# Nanobody designs against Hippea glutaredoxin

Target, glutaredoxin from Hippea: MKSIKELPETKGKYVLMFVSNHCPYCRQMEKLMKQIEKDYLDKGIEFYVLNISSNPEIATKYNIMSTPLTYFMNGKEVVGKEMGAVSKRAVELELEELLKAGEFIKKIKKLFGFGKG

Starting nanobody, numbered sequentially along the chain: EVQLVESGGGLVQAGDSLRLSCTASGRTSGIISMAWFRQAPGKEREFVSVINWLSGKTDYADSVRGRFSISADSAKNTVYLQMNSLKPEDTAVYYCAVSRLLPDTLRTAASDYNHWGQGTQVTVSS

Co-folded model of the target and the binder:
Amino acid sequence: MKSIKELPETKGKYVLMFVSNHCPYCRQMEKLMKQIEKDYLDKGIEFYVLNISSNPEIATKYNIMSTPLTYFMNGKEVVGKEMGAVSKRAVELELEELLKAGEFIKKIKKLFGFGKG
Amino acid sequence: EVQLVESGGGLVQAGDSLRLSCTASGRTSGIISMAWFRQAPGKEREFVSVINWLSGKTDYADSVRGRFSISADSAKNTVYLQMNSLKPEDTAVYYCAVSRLLPDTLRTAASDYNHWGQGTQVTVSS
Repeated sequence: MKSIKELPETKGKYVLMFVSNHCPYCRQMEKLMKQIEKDYLDKGIEFYVLNISSNPEIATKYNIMSTPLTYFMNGKEVVGKEMGAVSKRAVELELEELLKAGEFIKKIKKLFGFGKG
Repeated sequence: EVQLVESGGGLVQAGDSLRLSCTASGRTSGIISMAWFRQAPGKEREFVSVINWLSGKTDYADSVRGRFSISADSAKNTVYLQMNSLKPEDTAVYYCAVSRLLPDTLRTAASDYNHWGQGTQVTVSS
């Protein structure tokens, strides 16, 4: 997982986990996410962690009320969200939905040649 | 995928009240904001009100501020629009919409909403 200080400016798919210093379940979820990351990097999903204790302005900007909080992102769009500690299966289900996000529109654009410009 | 169903529209007299409901179902976990828009015949869809799902923060179009109130019941995945002191110019199809966009701001542009309900007609006679 890559540690970041601000949300990435990407149109791609990524996982964004907010953590804090006094967060008993954050270490559990970071460990789980590192295990899962190995299976999804070759599928175009980046994994990020952002510590709001070190970046309190981010907590305000994005209205982060508690940690851990995990967003499953396609660009600026939240495809899914998990609060607190969750199972490996719950994370994998969210990642499978994330892989599907935007695929219909991409397929239409490719079929009609929009992406060649 | 999220489905949005509006209800509560109808024909009323000027000065009356109505309460609209919008229930979200299906994939609701990524919802950031829910909003009401309206569209009168021959006009563009215009912003009415928004509520942030987590924080409960709200905003209103100037034309309805003080008369309309948006609220949410997260246990029912439902938002409400209480419309008081209705005027003939409030006549429109009212649409519920969902935004999944970050950052978590109170978004008033229709282009920031990718998921829309079918709409419910509100008609206010003089």

All structures and effects on binding here are inferred by computation, not observed in experiments.

## Design 1: R100E

Problem: Binder R100, in CDR3, packs against target E77 and V78 and hydrogen-bonds to the V78 backbone. What does reversing its charge do?

Solution: Predicted affinity decreases sharply, and no reliable pose emerges. Glutamate probably repels target E77, and it cannot donate arginine's side-chain hydrogen bond.

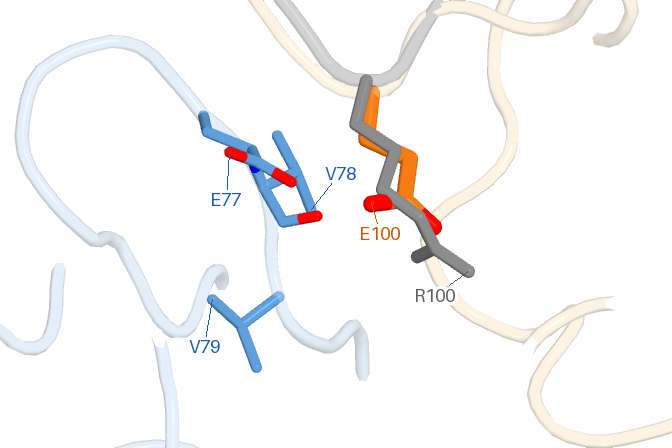
R100E overlaid on the earlier pose near E77, V78 and V79, with the old side chain gray, the new one orange and target residues blue. The close-ups each come from a single predicted structure, whose polar contacts are dashed; the text goes by what most predictions agree on, which may be fewer bonds.

## Design 2: R100W

Problem: Can tryptophan take over from binder R100 against target E77 and V78?

Solution: This variant is expected to be a much weaker binder, and its placement is uncertain. A broad, rigid ring may not fit where flexible arginine does. The starting design remains the current lead.

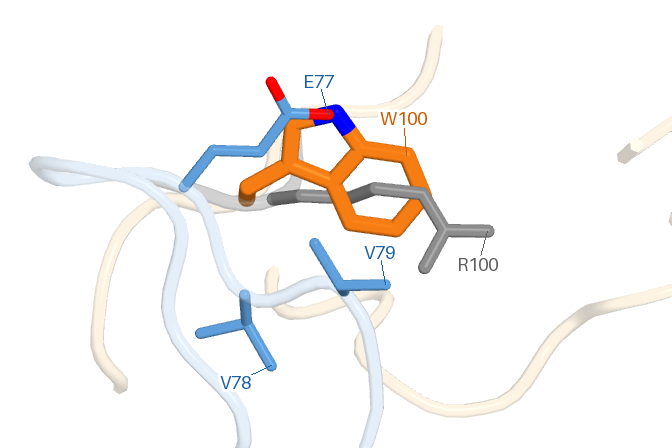
R100W overlaid on the earlier pose near target E77, V78 and V79.

## Design 3: S29R+I32F

Problem: In binder CDR1, S29 grazes target G80, K81 and E94, while I32 rests on V78. How do larger residues fare?

Solution: Predicted binding is greatly reduced, with no dependable pose. Arginine might repel target K81, or phenylalanine might crowd V78, but the effects cannot be separated.

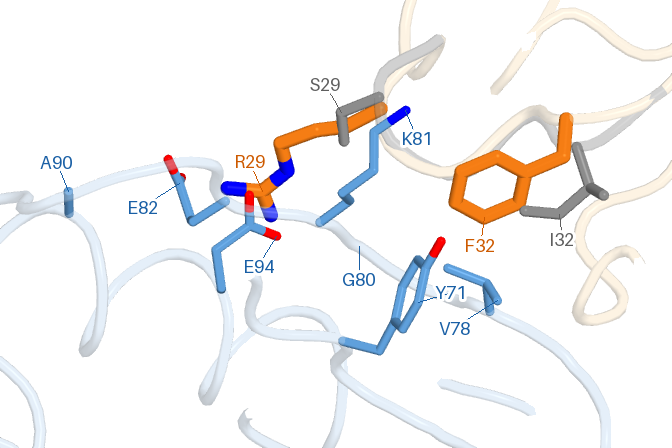
S29R+I32F overlaid on the earlier pose near target V78, G80, K81 and E94.

## Design 4: G30I+L102Q+P103M+N114R

Problem: Binder L102 nestles among target L7, Y62, Y71, M73 and V78, with its backbone bonded to K76. Binder P103 lies against Y62, G30 skims V78 through G80, and N114 brushes E77. What happens when all four change?

Solution: The variant is predicted to bind far worse and has no trustworthy pose. Polar glutamine in leucine's hydrophobic pocket is a plausible cause, though no edit is isolated.

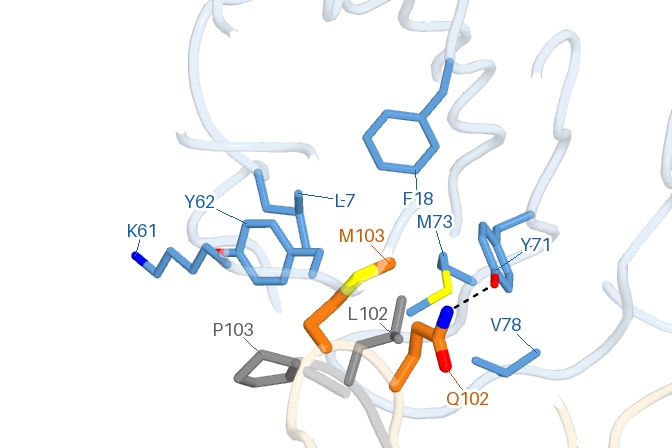
L102Q+P103M with target L7, Y62, Y71, M73 and V78.

## Design 5: S55T+P103M

Problem: Binder S55, in CDR2, only just reaches target N63, and P103 rests on Y62. What do threonine and methionine bring?

Solution: Predicted binding is essentially unchanged. Binder T55 packs on N63 and D104 reaches target K61, but M103 finds no stable partner and R100 stops packing on V78. Gains and losses may cancel.

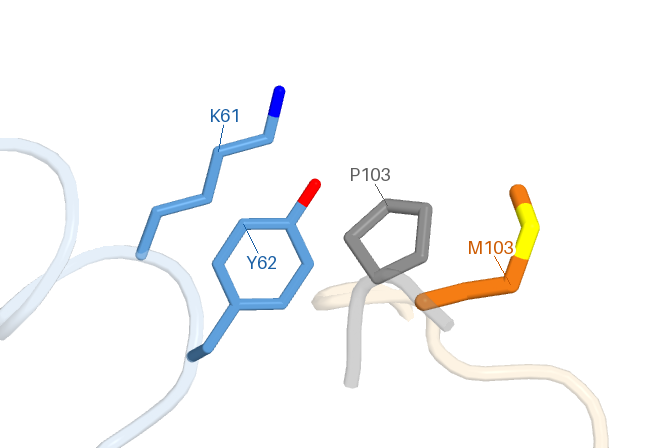
P103M with target K61 and Y62.

## Design 6: L101Y+P103S

Problem: Binder L101 lies across target K76 and E77, and P103 meets Y62. How do tyrosine and serine compare?

Solution: Predicted affinity stays about level, so the start is still the current lead. Binder Y101 contacts K76 but not E77, and S103 only grazes K61 and Y62. The edits could be individually neutral or offset each other.

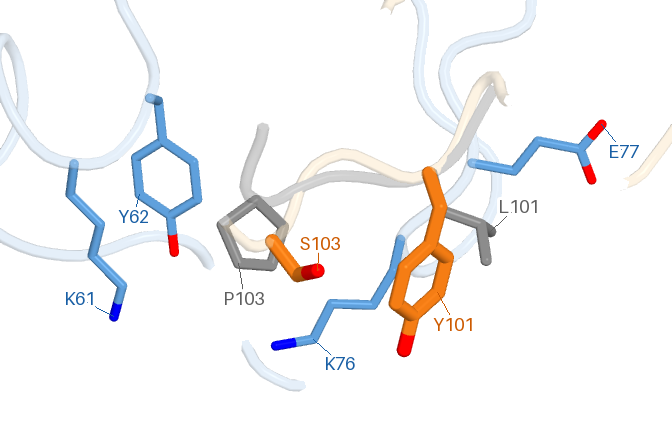
L101Y+P103S with target K61, Y62, K76 and E77.

## Design 7: P103S

Problem: What if binder P103, against target Y62, becomes serine on its own?

Solution: Predicted binding is improved, making this the current lead. S103 hardly meets Y62, but neighboring binder D104 gains contact with target K61. A small, less constrained residue may let the loop settle. Comparison with design 6 suggests that L101Y cancels this benefit.

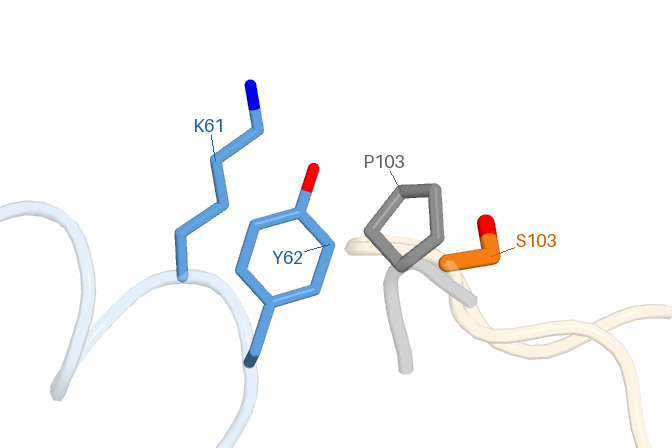
P103S with target K61 and Y62.

## Design 8: I32M

Problem: Binder I32 packs on target V78. What does an unbranched hydrophobic side chain do here?

Solution: Predicted affinity increases, and I32M joins P103S in the current lead. M32 still meets V78, while binder L101 loses contact with target E77. The contacts do not explain the gain, though flexible methionine may fit the valine more comfortably.

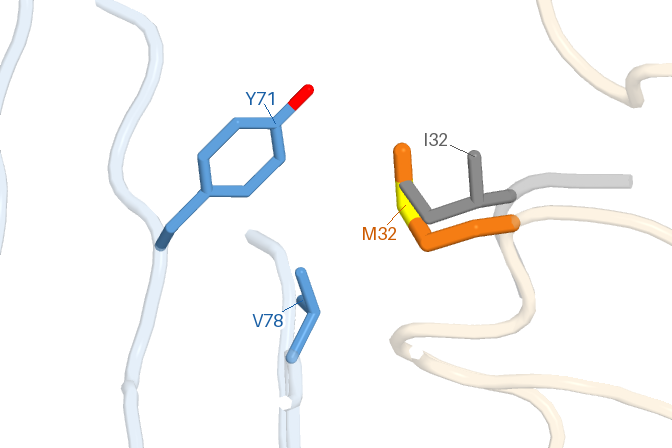
I32M with target Y71 and V78.

## Design 9: S55A

Problem: In the current lead, binder S55 sits against target N63. Does its hydroxyl matter?

Solution: Predicted binding is about the same, and the edit is not kept. A55 still touches N63, suggesting the hydroxyl is dispensable. Elsewhere, binder R27 gains a salt bridge to target E97 and the I31 backbone bonds to K81, while R100 loses its side-chain bond to V78.

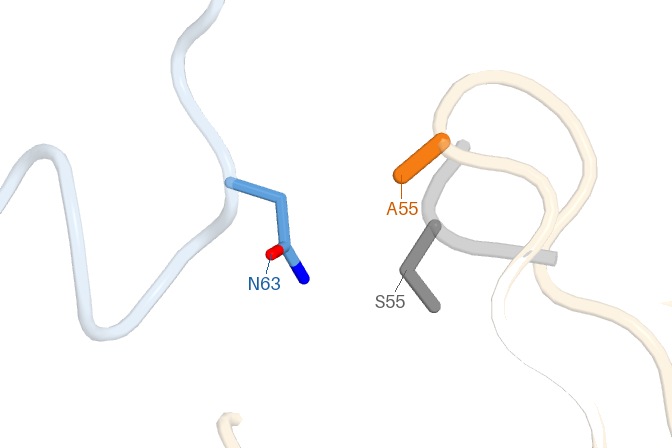
S55A with target N63.

## Design 10: N52H+R100S

Problem: Binder N52, in CDR2, has no consistent target contact. R100 packs on target V78, pairs with it backbone to backbone, and also hydrogen-bonds to the V78 and V79 main chain. What follows from histidine and serine?

Solution: This design is expected to be a stronger binder and becomes the current lead. H52 packs on target N63, while S100 keeps the backbone pairing and hydrogen-bonds to E77. Binder S29 gains hydrogen bonds with target K81, and R27 a salt bridge to E97. A small polar residue may suit this strand edge, but neither edit can take sole credit.

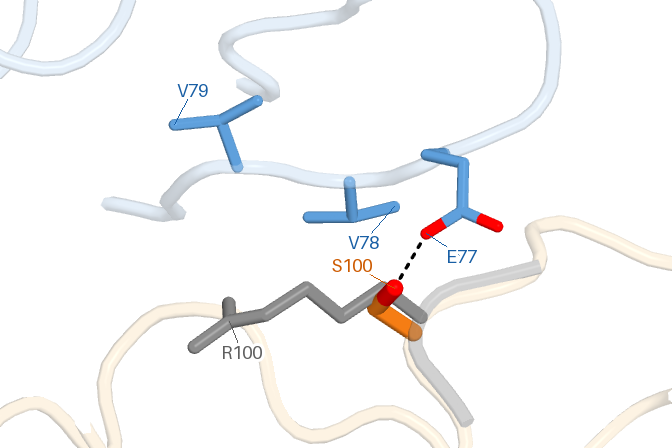
R100S with target E77, V78 and V79.

## Design 11: R27K+G30V+H52G+L54I

Problem: Binder R27 forms salt bridges with target E94 and E97 and bonds to the V79 backbone. G30 skims target V78 through K81, H52 touches N63, and L54 touches K81. How does this combination fare?

Solution: It is predicted to bind better, and all four edits enter the current lead. K27 keeps the E94 and V79 interactions but loses E97. V30 packs on V78 and V79, and I54 meets N63, which G52 leaves. Binder S29 loses its bonds to K81. Added hydrophobic cover on the target strand may outweigh the losses, although the edits are not tested separately.

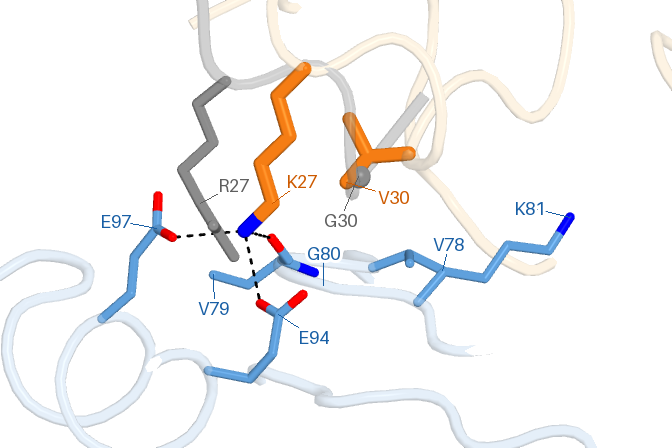
R27K+G30V with target V78, V79, E94 and E97.

## Design 12: S100D

Problem: Binder S100 now holds target V78 through its backbone alone. Can aspartate do the same job?

Solution: Predicted affinity decreases steeply, leaving no credible pose. As with glutamate in design 1, repulsion from target E77 is the likely reason.

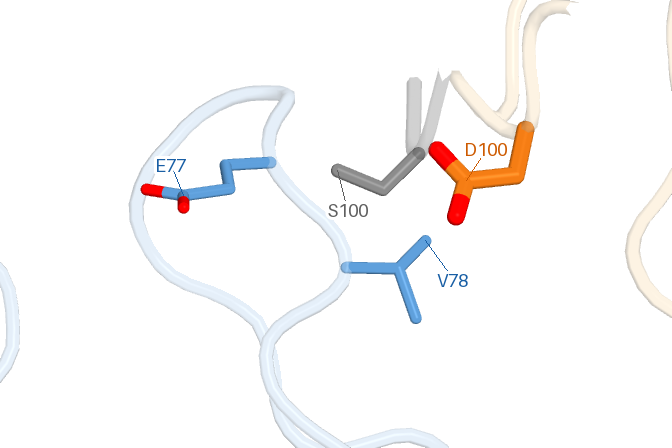
S100D with target E77 and V78.

## Design 13: S103R

Problem: Binder S103 makes only glancing contact with target Y62. What does a long, positive side chain do?

Solution: Predicted binding is reduced. R103 also only grazes Y62, so the contacts offer no explanation. Its charge may be unwelcome near target K61.

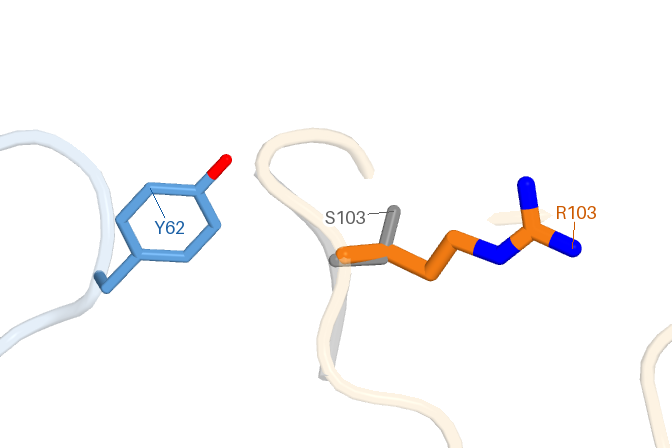
S103R with target Y62.

## Design 14: D104Y

Problem: Binder D104 packs against target K61 and Y62 and forms a salt bridge with K61. How does an aromatic ring compare?

Solution: The variant is expected to be a weaker binder. Y104 touches both residues and binder S55 gains contact with target N63, but the salt bridge is gone. Packing apparently cannot replace the charge pair.

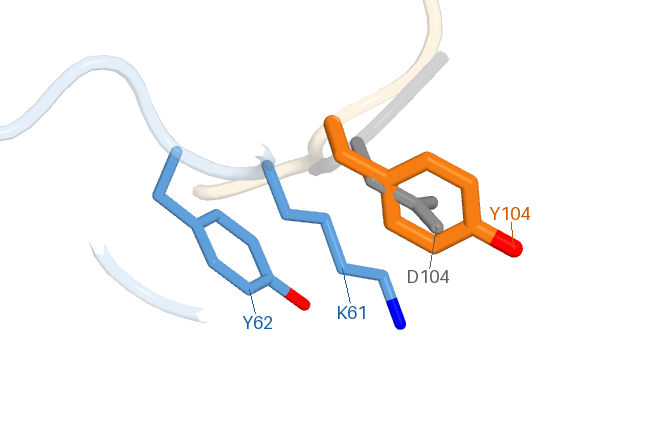
D104Y with target K61 and Y62.

## Design 15: S100L

Problem: Binder S100 pairs its backbone with target V78. What does leucine change?

Solution: The design is predicted to bind worse. L100 preserves the backbone bond but adds no contacts. A hydrophobic side chain may be poorly suited beside charged target E77.

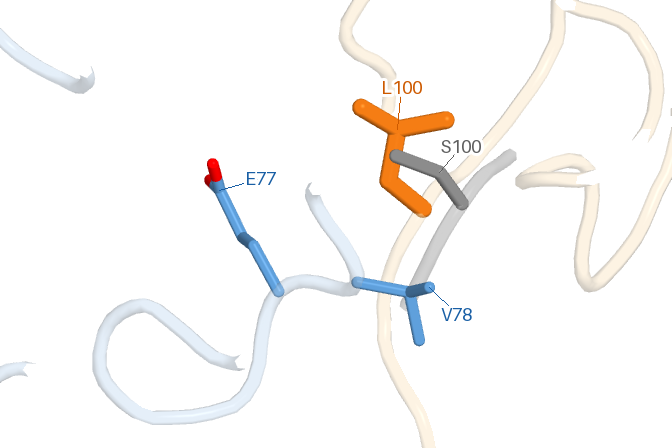
S100L with target E77 and V78.

## Design 16: S100F

Problem: What if phenylalanine replaces binder S100, backbone partner of target V78?

Solution: Predicted affinity decreases. F100 keeps the backbone bond and packs on E77, and binder S29 gains contacts with E77 and V79. However, binder K27 loses its bonds to E94 and V79, and V30 comes off V79. The ring seems to displace CDR1.

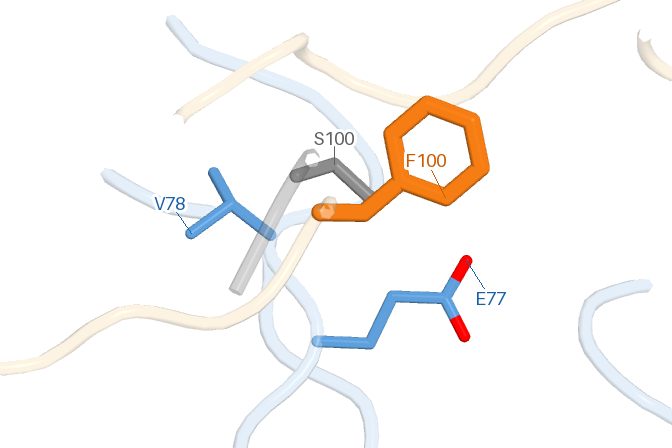
S100F with target E77 and V78.

## What this target wants from a binder

Design 11 is the best overall, carrying R27K+G30V+I32M+N52G+L54I+R100S+P103S. It is predicted to bind far better than the start, and its interface is modelled with confidence.

Final sequence: EVQLVESGGGLVQAGDSLRLSCTASGKTSVIMSMAWFRQAPGKEREFVSVIGWISGKTDYADSVRGRFSISADSAKNTVYLQMNSLKPEDTAVYYCAVSSLLSDTLRTAASDYNHWGQGTQVTVSS

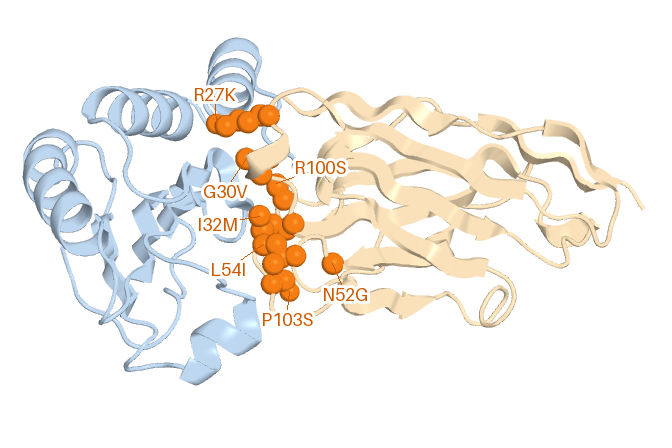
The final complex, with the target pale blue, the binder pale orange and side chains that differ from the start as orange spheres.

The predictions favor a binder that follows the target's K76 to V79 stretch, with backbone hydrogen bonds from binder position 100 to V78 and from 102 to K76. Hydrophobic side chains surround this pairing: L102 sits among target L7, Y62, Y71 and M73, L101 lies over K76 and E77, and V30 and M32 cover V78. At the margins, binder I54 meets target N63 and N114 hydrogen-bonds to E77.

They also favor complementary charges on the target's helices, with a positive residue at binder position 27 facing E94 and an acidic one at 104 facing K61. Small, polar serine suits positions 100 and 103, while 55 appears tolerant of small residues.

Above all, the predictions argue against an acid at binder position 100, beside target E77. Bulky hydrophobic residues there, arginine at 103 and tyrosine at 104 are also disfavored. A polar residue at 102 and an aromatic one at 32 are suspect, but appear only alongside other edits.